Designing a nanobody against a DUF1292 protein from Ligilactobacillus salivarius

The target is a DUF1292 domain-containing protein from Ligilactobacillus salivarius, and the 77 residues used here may be just one domain of it.

Target sequence: MKINFKDEKTEDIYKVGNVIKDECNILYLITTNSDGGYSVIDLSNNQVFGTYKTLEDLIMNIGDEGDKLINVEINEI

The binder is a 118-residue nanobody, numbered sequentially along its chain, without an antibody numbering scheme.

Starting design: QVKLEESGGGLVQAGGSLRLSCAASGSISNIYNMGWFRQAPGKEREFVADIIVGNGNTYYADSVKGRFTIYRDNYKNTVYLQMNSLKPEDTAVYYCNAMIPGTRRRYWGQGTQVTVSS

Computed backbone of the complex, before any changes:
Amino acid sequence: MKINFKDEKTEDIYKVGNVIKDECNILYLITTNSDGGYSVIDLSNNQVFGTYKTLEDLIMNIGDEGDKLINVEINEI
Amino acid sequence: QVKLEESGGGLVQAGGSLRLSCAASGSISNIYNMGWFRQAPGKEREFVADIIVGNGNTYYADSVKGRFTIYRDNYKNTVYLQMNSLKPEDTAVYYCNAMIPGTRRRYWGQGTQVTVSS
């Protein structure tokens, strides 16, 4: 029998500075705003996807079971 | 509120082509993307193709790359899925979907059946 703690761990990936990859291979960056709150930046499309007052609101609006936390690096070329 | 109506499904032989259409009505100016998912009997709904309204970028599932093309007609608020080189494994109900900015919850159409016979 499987333990159901996995649902709680899914929320852990939505943290400031994390890059999330969805099932469509779109990359999202989680940020803070200078005046408070949080934003989700669509890195693949160079667009602000949404802005939220709390991390809980962010997770409620954008969380998806298909999302994966990925490790990324930016290289000068 | 966005309402989505699909058309263009049907029965086709393997190797054939179909074009699906999805007409959007309601609050069109607030759409972030439009796209297609599909669901075969006994399987989970899966991503097929997506077009980003703001910049026109397109995205495809690996299983359909090179065979399917998504495109949009701004004047009719309509998204199309051109499906070429169809295979029996493409058989499914195809659902149009849309997202509005700020939420990844999708508005869904009623679905259109695509059946590819061998």
């Amino acid at each position: 029998m499987k333990i159901n703690f996995k649902d709680e761990k899914t929320e852990d990936i939505y943290k400031v500075g994390n890059v999330i990859k969805d099932e469509c291979n779109i990359l999202y960056l989680i940020t803070t705003n200078s005046d408070g709150g949080y934003s989700v930046i669509d890195l693949s499309n160079n667009q602000v996807f949404g802005t939220y007052k709390t991390l809980e609101d962010l997770i409620m609006n954008i969380g998806d079971e298909g999302d994966k936390l990925i490790n990324v690096e930016i290289n000068e070329i | 509120q966005v309402k989505l109506e699909e058309s263009g499904g049907g029965l086709v032989q393997a190797g054939g082509s179909l074009r699906l259409s999805c007409a959007a009505s309601g609050s069109i100016s607030n759409i972030y993307n439009m796209g297609w998912f599909r669901q075969a009997p006994g399987k989970e709904r899966e991503f097929v193709a997506d077009i980003i309204v703001g910049n026109g970028n397109t995205y495809y599932a690996d299983s359909v790359k090179g065979r399917f093309t998504i495109y949009r007609d701004n004047y009719k608020n309509t998204v199309y899925l051109q499906m070429n080189s169809l295979k029996p494994e493409d058989t499914a109900v195809y659902y149009c979907n849309a997202m509005i900015p700020g939420t990844r919850r999708r508005y869904w159409g009623q679905g259109t059946q695509v059946t590819v016979s061998s």

The site on the target takes in strand residues, including Asp42 and Gln47 through Gly50, loops bearing Glu23, Cys24 and Asn45, and the helical Asn61 and Ile62. The nanobody meets it with all three CDR loops and part of its framework. Every structure and outcome here is computed, and none has been measured. Each step alters the current lead and is compared with it; swapped residues are always the binder's.

Step 1. With Thr103→Tyr in CDR3, the modelled interface improves. Threonine hydrogen-bonds to the backbone of the target's Asn61, whereas tyrosine rests against that residue. The broad ring probably buries enough surface to repay the lost bond. This variant becomes the current lead.

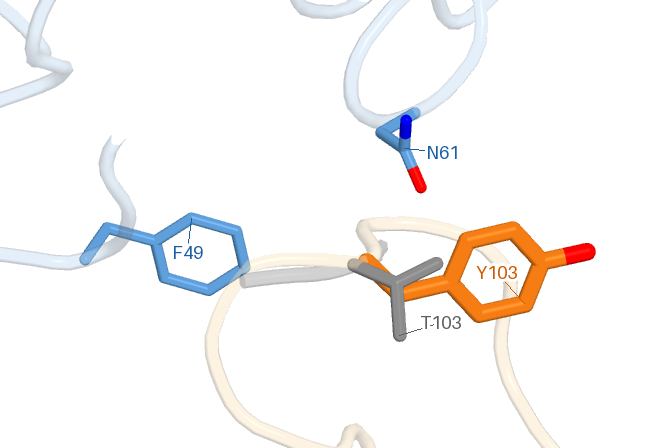
Thr103→Tyr beside the target's Phe49 and Asn61, with the old side chain in gray, the new one in orange and target residues in blue. The close-ups each come from a single predicted structure, whose polar contacts are dashed; some don't hold up in repeat predictions, and the text doesn't count them.

Step 2. Arg106→Leu, also in CDR3, ranks worse and is dropped. The arginine only grazes the target's Cys24, and leucine finds no lasting contact, so the contacts explain little. Losing a positive charge may matter against so acidic a target.

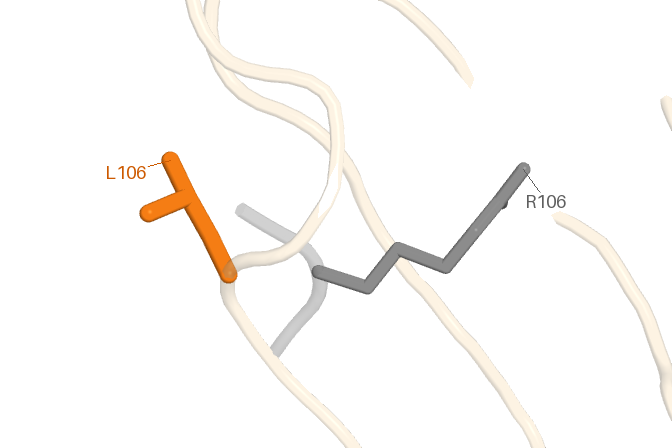
Arg106→Leu, with the old binder laid onto the new pose and no target residue close enough to draw.

Step 3. Tyr32→Arg in CDR1 is predicted to weaken binding sharply. Tyrosine hydrogen-bonds to the target's Asp42 and Gln47 and lies against Asp42 and Phe49. With arginine, the binder can no longer be placed reliably. A positive charge might seem to suit Asp42, but a flexible chain apparently cannot replace a rigid ring with a polar tip. Tyr32 stays.

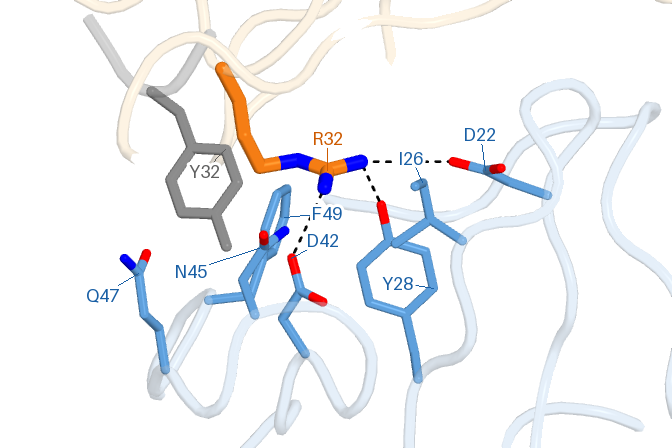
Tyr32→Arg among the target's Asp22, Ile26, Tyr28, Asp42, Asn45, Gln47 and Phe49.

Step 4. Gly102→Ser in CDR3 ranks far worse. Glycine's backbone hydrogen-bonds to the backbone of the target's Phe49 and also to Tyr52, while the serine variant has no dependable binding geometry. Such a close approach may leave no room for a side chain, or require a conformation that only glycine adopts easily. The swap is discarded.

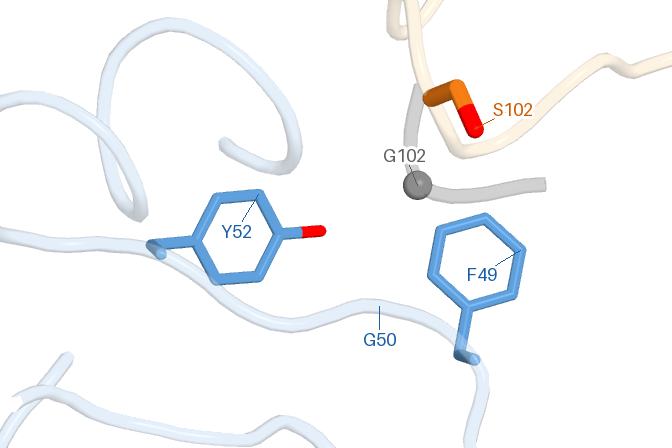
Gly102→Ser, laid onto the earlier design's pose, near the target's Phe49, Gly50 and Tyr52.

Step 5. Gly54→Ala in CDR2 leaves the ranking about the same. Both residues merely brush the target's Gln47, and the binder's Tyr32 gains some packing against Gln47 without clear benefit. This peripheral glycine seems to have room for a methyl group, but the swap is not kept.

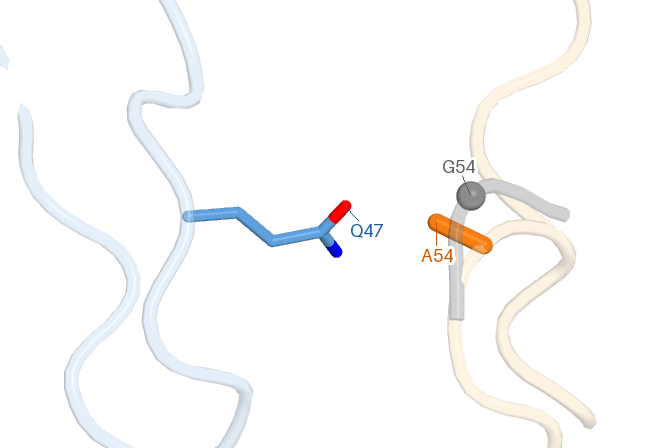
Gly54→Ala next to the target's Gln47.

Step 6. On Tyr32→Phe, the modelled interface deteriorates severely. Phenylalanine keeps the ring but lacks the hydroxyl suited to bonding with the target's Asp42 and Gln47, and the prediction settles on no convincing complex. So small a change suggests that the hydroxyl is central to the tyrosine's role. The current lead stands.

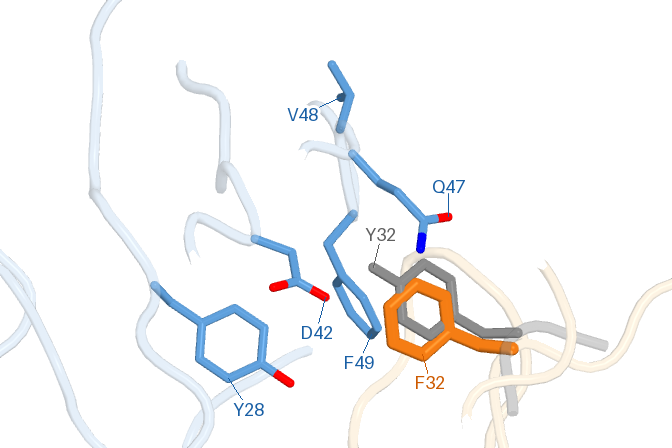
Tyr32→Phe with the target's Tyr28, Asp42, Gln47, Val48 and Phe49.

Step 7. Asn55→Tyr and Tyr59→Phe in CDR2, together with Gly102→Thr and Tyr103→Met in CDR3, rank far worse. In the current lead, Asn55 bonds to the backbone of the target's Asn45, while Tyr59 bonds to Asn45 and the Ser44 backbone and leans on Ile26 and Asn45. These contacts, the Gly102 backbone bonds and the Tyr103 packing are all in doubt, since the variant's placement is unreliable. Step 4 suggests that replacing the glycine could suffice, but no swap is isolated here, and none is kept.

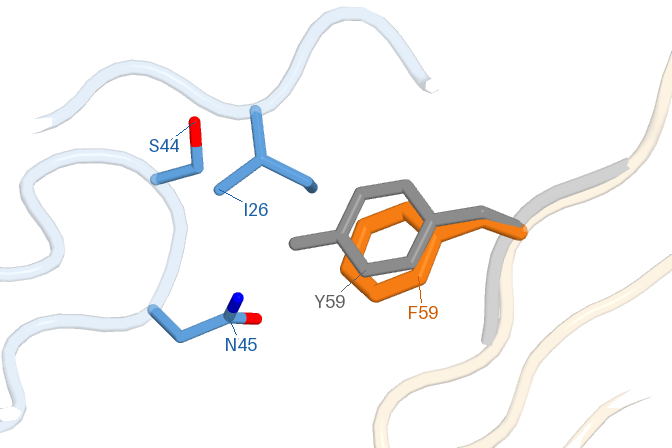
Tyr59→Phe, laid onto the earlier design's pose, beside the target's Ile26, Ser44 and Asn45.

Step 8. Combining Tyr32→Arg, Ile52→Val, Tyr59→Phe and Tyr103→Asn is predicted to weaken binding greatly. No trustworthy arrangement emerges. Valine shortens a CDR2 side chain that touches the target's Asn45, phenylalanine removes the hydroxyl at 59, and asparagine gives up the ring beside the target's Asn61. Tyr32→Arg was already very costly alone, so we learn little about the others. The set is dropped.

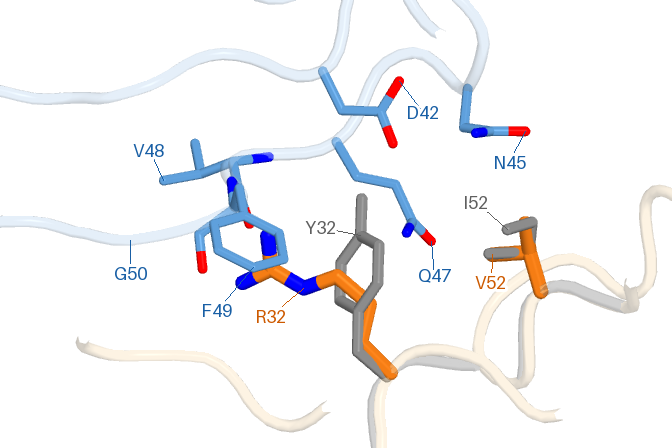
Tyr32→Arg and Ile52→Val, laid onto the earlier design's pose, with the target's Asp42, Asn45, Gln47, Val48, Phe49 and Gly50.

Step 9. Gly102→Leu ranks far below the current lead. Where glycine makes backbone bonds to the target's Phe49 and Tyr52, leucine leaves the docking uncertain. A hydrophobic side chain might look attractive near two aromatics, but it fares as serine did, which points to space or backbone geometry as the limit. Glycine remains.

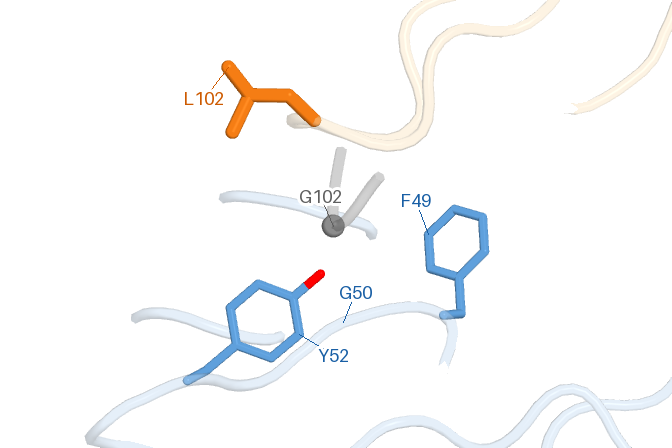
Gly102→Leu near the target's Phe49, Gly50 and Tyr52.

Step 10. The modelled interface deteriorates badly with Tyr32→Leu. Leucine offers neither a flat ring for the target's Phe49 nor a hydrogen-bonding group for Asp42 and Gln47, and the complex is poorly defined. The position appears to need both reach and a well-placed hydroxyl, and tyrosine is retained.

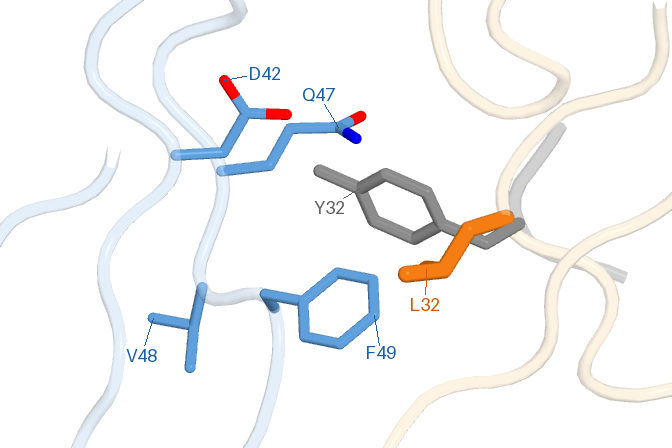
Tyr32→Leu, laid onto the earlier design's pose, with the target's Asp42, Gln47, Val48 and Phe49.

Step 11. Gly102→Lys also ranks far worse and is set aside. The backbone bonds to the target's Phe49 and Tyr52 again give way to an unresolved placement. Small polar, hydrophobic and charged replacements all fare alike, so the likely obstacle is having a side chain at all.

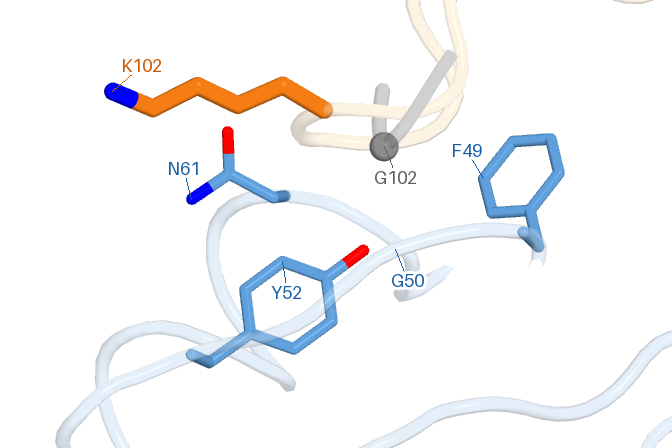
Gly102→Lys, laid onto the earlier design's pose, near the target's Phe49, Gly50, Tyr52 and Asn61.

Step 12. Ile52→Asn in CDR2 is predicted to strengthen binding. Asparagine keeps isoleucine's contact with the target's Asn45 and adds a hydrogen bond to Gln47. Nearby, the binder's Tyr32 settles against the target's Gln47, and its Tyr59 against Ser44. An amide plausibly suits this amide-rich patch better than a hydrocarbon does. The variant is now the current lead.

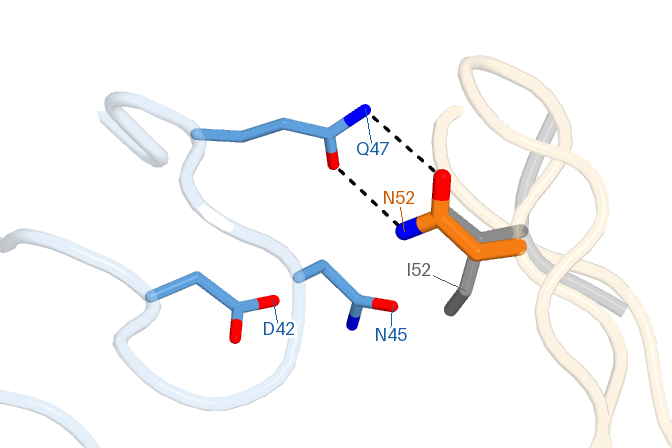
Ile52→Asn with the target's Asp42, Asn45 and Gln47.

Step 13. With Arg104→Lys in CDR3, the design ranks far worse. Arginine forms salt bridges with the target's Asp22 and Asp67, lies against Tyr28, Phe49 and Ile62, and bonds to the backbones of Asn61 and Ile62. Lysine keeps the Asp67 bridge, the Asn61 bond and the Ile62 packing, but loses the rest. Charge alone is apparently not enough, and nothing makes up for the lost contacts. The swap is not adopted.

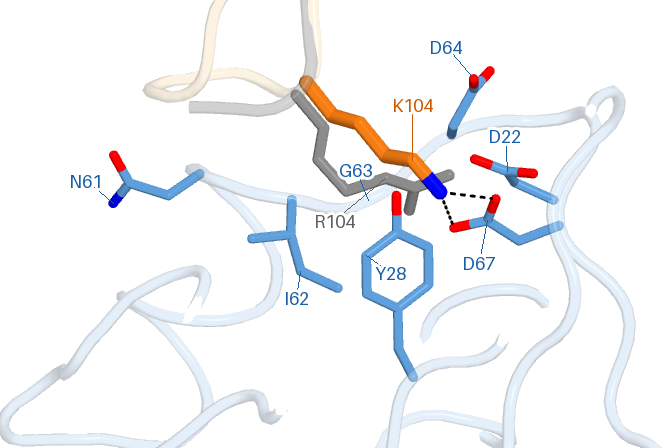
Arg104→Lys among the target's Asp22, Tyr28, Asn61, Ile62, Gly63, Asp64 and Asp67.

Step 14. Pro101→Gln in CDR3 makes no real difference to the ranking. Proline only skims the target's Phe49, whereas glutamine hydrogen-bonds to the backbone of Val48 and Phe49. The new bonds may be offset by the loss of proline's rigidity. The current lead is unchanged.

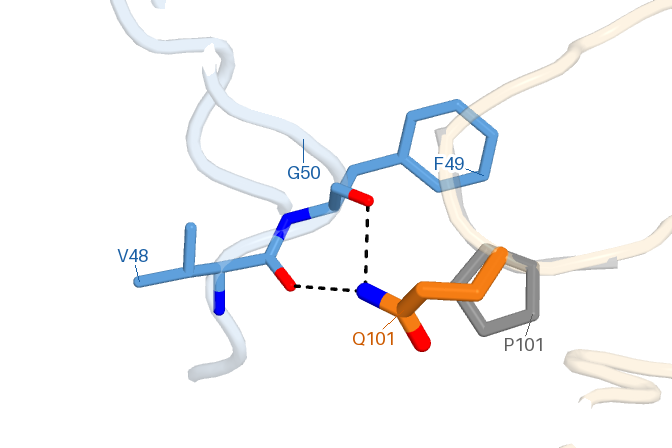
Pro101→Gln beside the target's Val48, Phe49 and Gly50.

Step 15. After Ile100→Leu in CDR3, the modelled interface holds roughly level. Either isomer makes only glancing contact with the target's Phe49, so the position of the branch probably matters little. Isoleucine stays in the current lead.

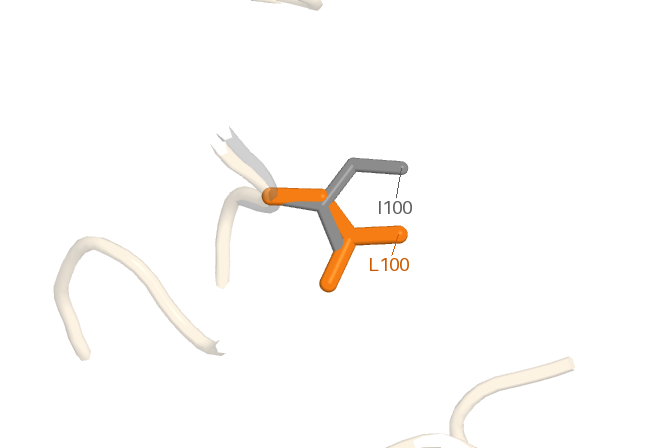
Ile100→Leu, with no target residue close enough to draw.

Step 16. With Asn33→Ser in CDR1 and Ile100→Leu, Pro101→Gln and Arg104→Ser in CDR3, the modelled interface improves. Position 33 has no persistent target contact before or after, Leu100 remains marginal, and Gln101 again bonds to the target's Val48 and Phe49 backbone. Ser104 gives up arginine's salt bridges and aromatic contacts, but keeps the Ile62 packing and the bonds to the Asn61 and Ile62 backbones, the latter of which lysine lost. Meanwhile the binder's Arg106 pairs with the target's Asp22, its Met99 meets Phe49, and its Asp50 meets Cys24. A small residue at 104 may let neighbours take over arginine's duties, though no single swap can be credited. All four are carried forward.

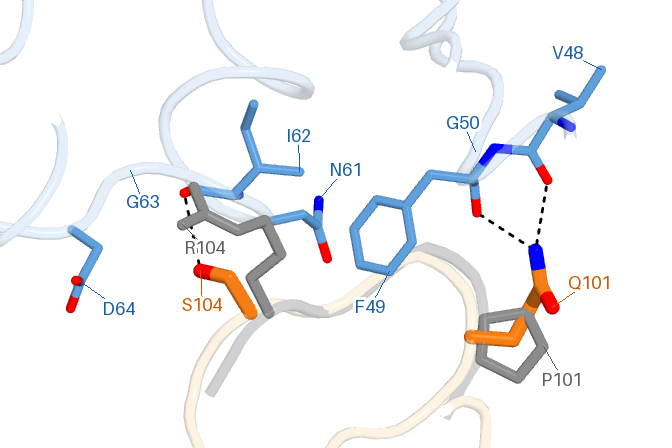
Arg104→Ser and Pro101→Gln with the target's Val48, Phe49, Gly50, Asn61, Ile62, Gly63 and Asp64.

The design from step 16 is the best overall. It ranks far better than the start, with a confidently predicted interface, and carries Asn33→Ser, Ile52→Asn, Ile100→Leu, Pro101→Gln, Thr103→Tyr and Arg104→Ser.

Final design: QVKLEESGGGLVQAGGSLRLSCAASGSISNIYSMGWFRQAPGKEREFVADINVGNGNTYYADSVKGRFTIYRDNYKNTVYLQMNSLKPEDTAVYYCNAMLQGYSRRYWGQGTQVTVSS

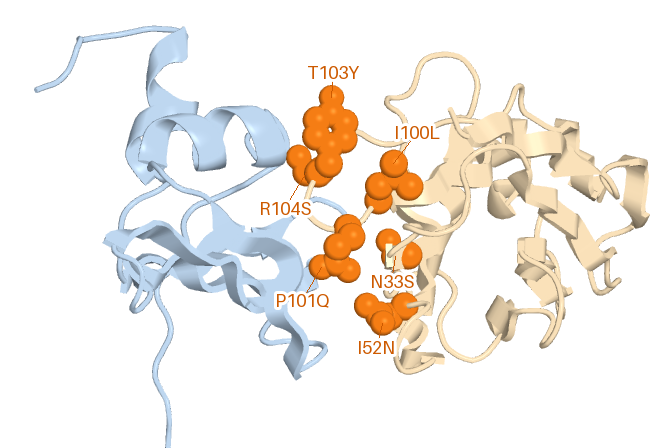
The whole final complex, with the target in pale blue, the binder in pale orange and side chains that differ from the start as orange spheres.

The predictions favor a binder anchored by Tyr32, whose ring and hydroxyl engage the target's Asp42, Gln47 and Phe49, and by Gly102, which pairs backbone to backbone with Phe49. Around the target's Asn45 they favor hydrogen-bonding side chains: asparagine ranks above isoleucine at 52, supported by Asn55, Asn57 and Tyr59, which were never tested singly. At 103, a tyrosine ring against the target's Asn61 is preferred to threonine.

The target's acidic Asp22 and Glu23 are met in the final model by the binder's Arg106 and framework Arg45, while framework Phe37 and Phe47 cover the target's Cys24. Position 104 accepts arginine, or serine in the company of the other step 16 swaps, and positions 54, 100 and 101 tolerate the changes tried. The predictions argue against replacing Tyr32, adding any side chain at 102, using lysine at 104, or trading Arg106 for leucine.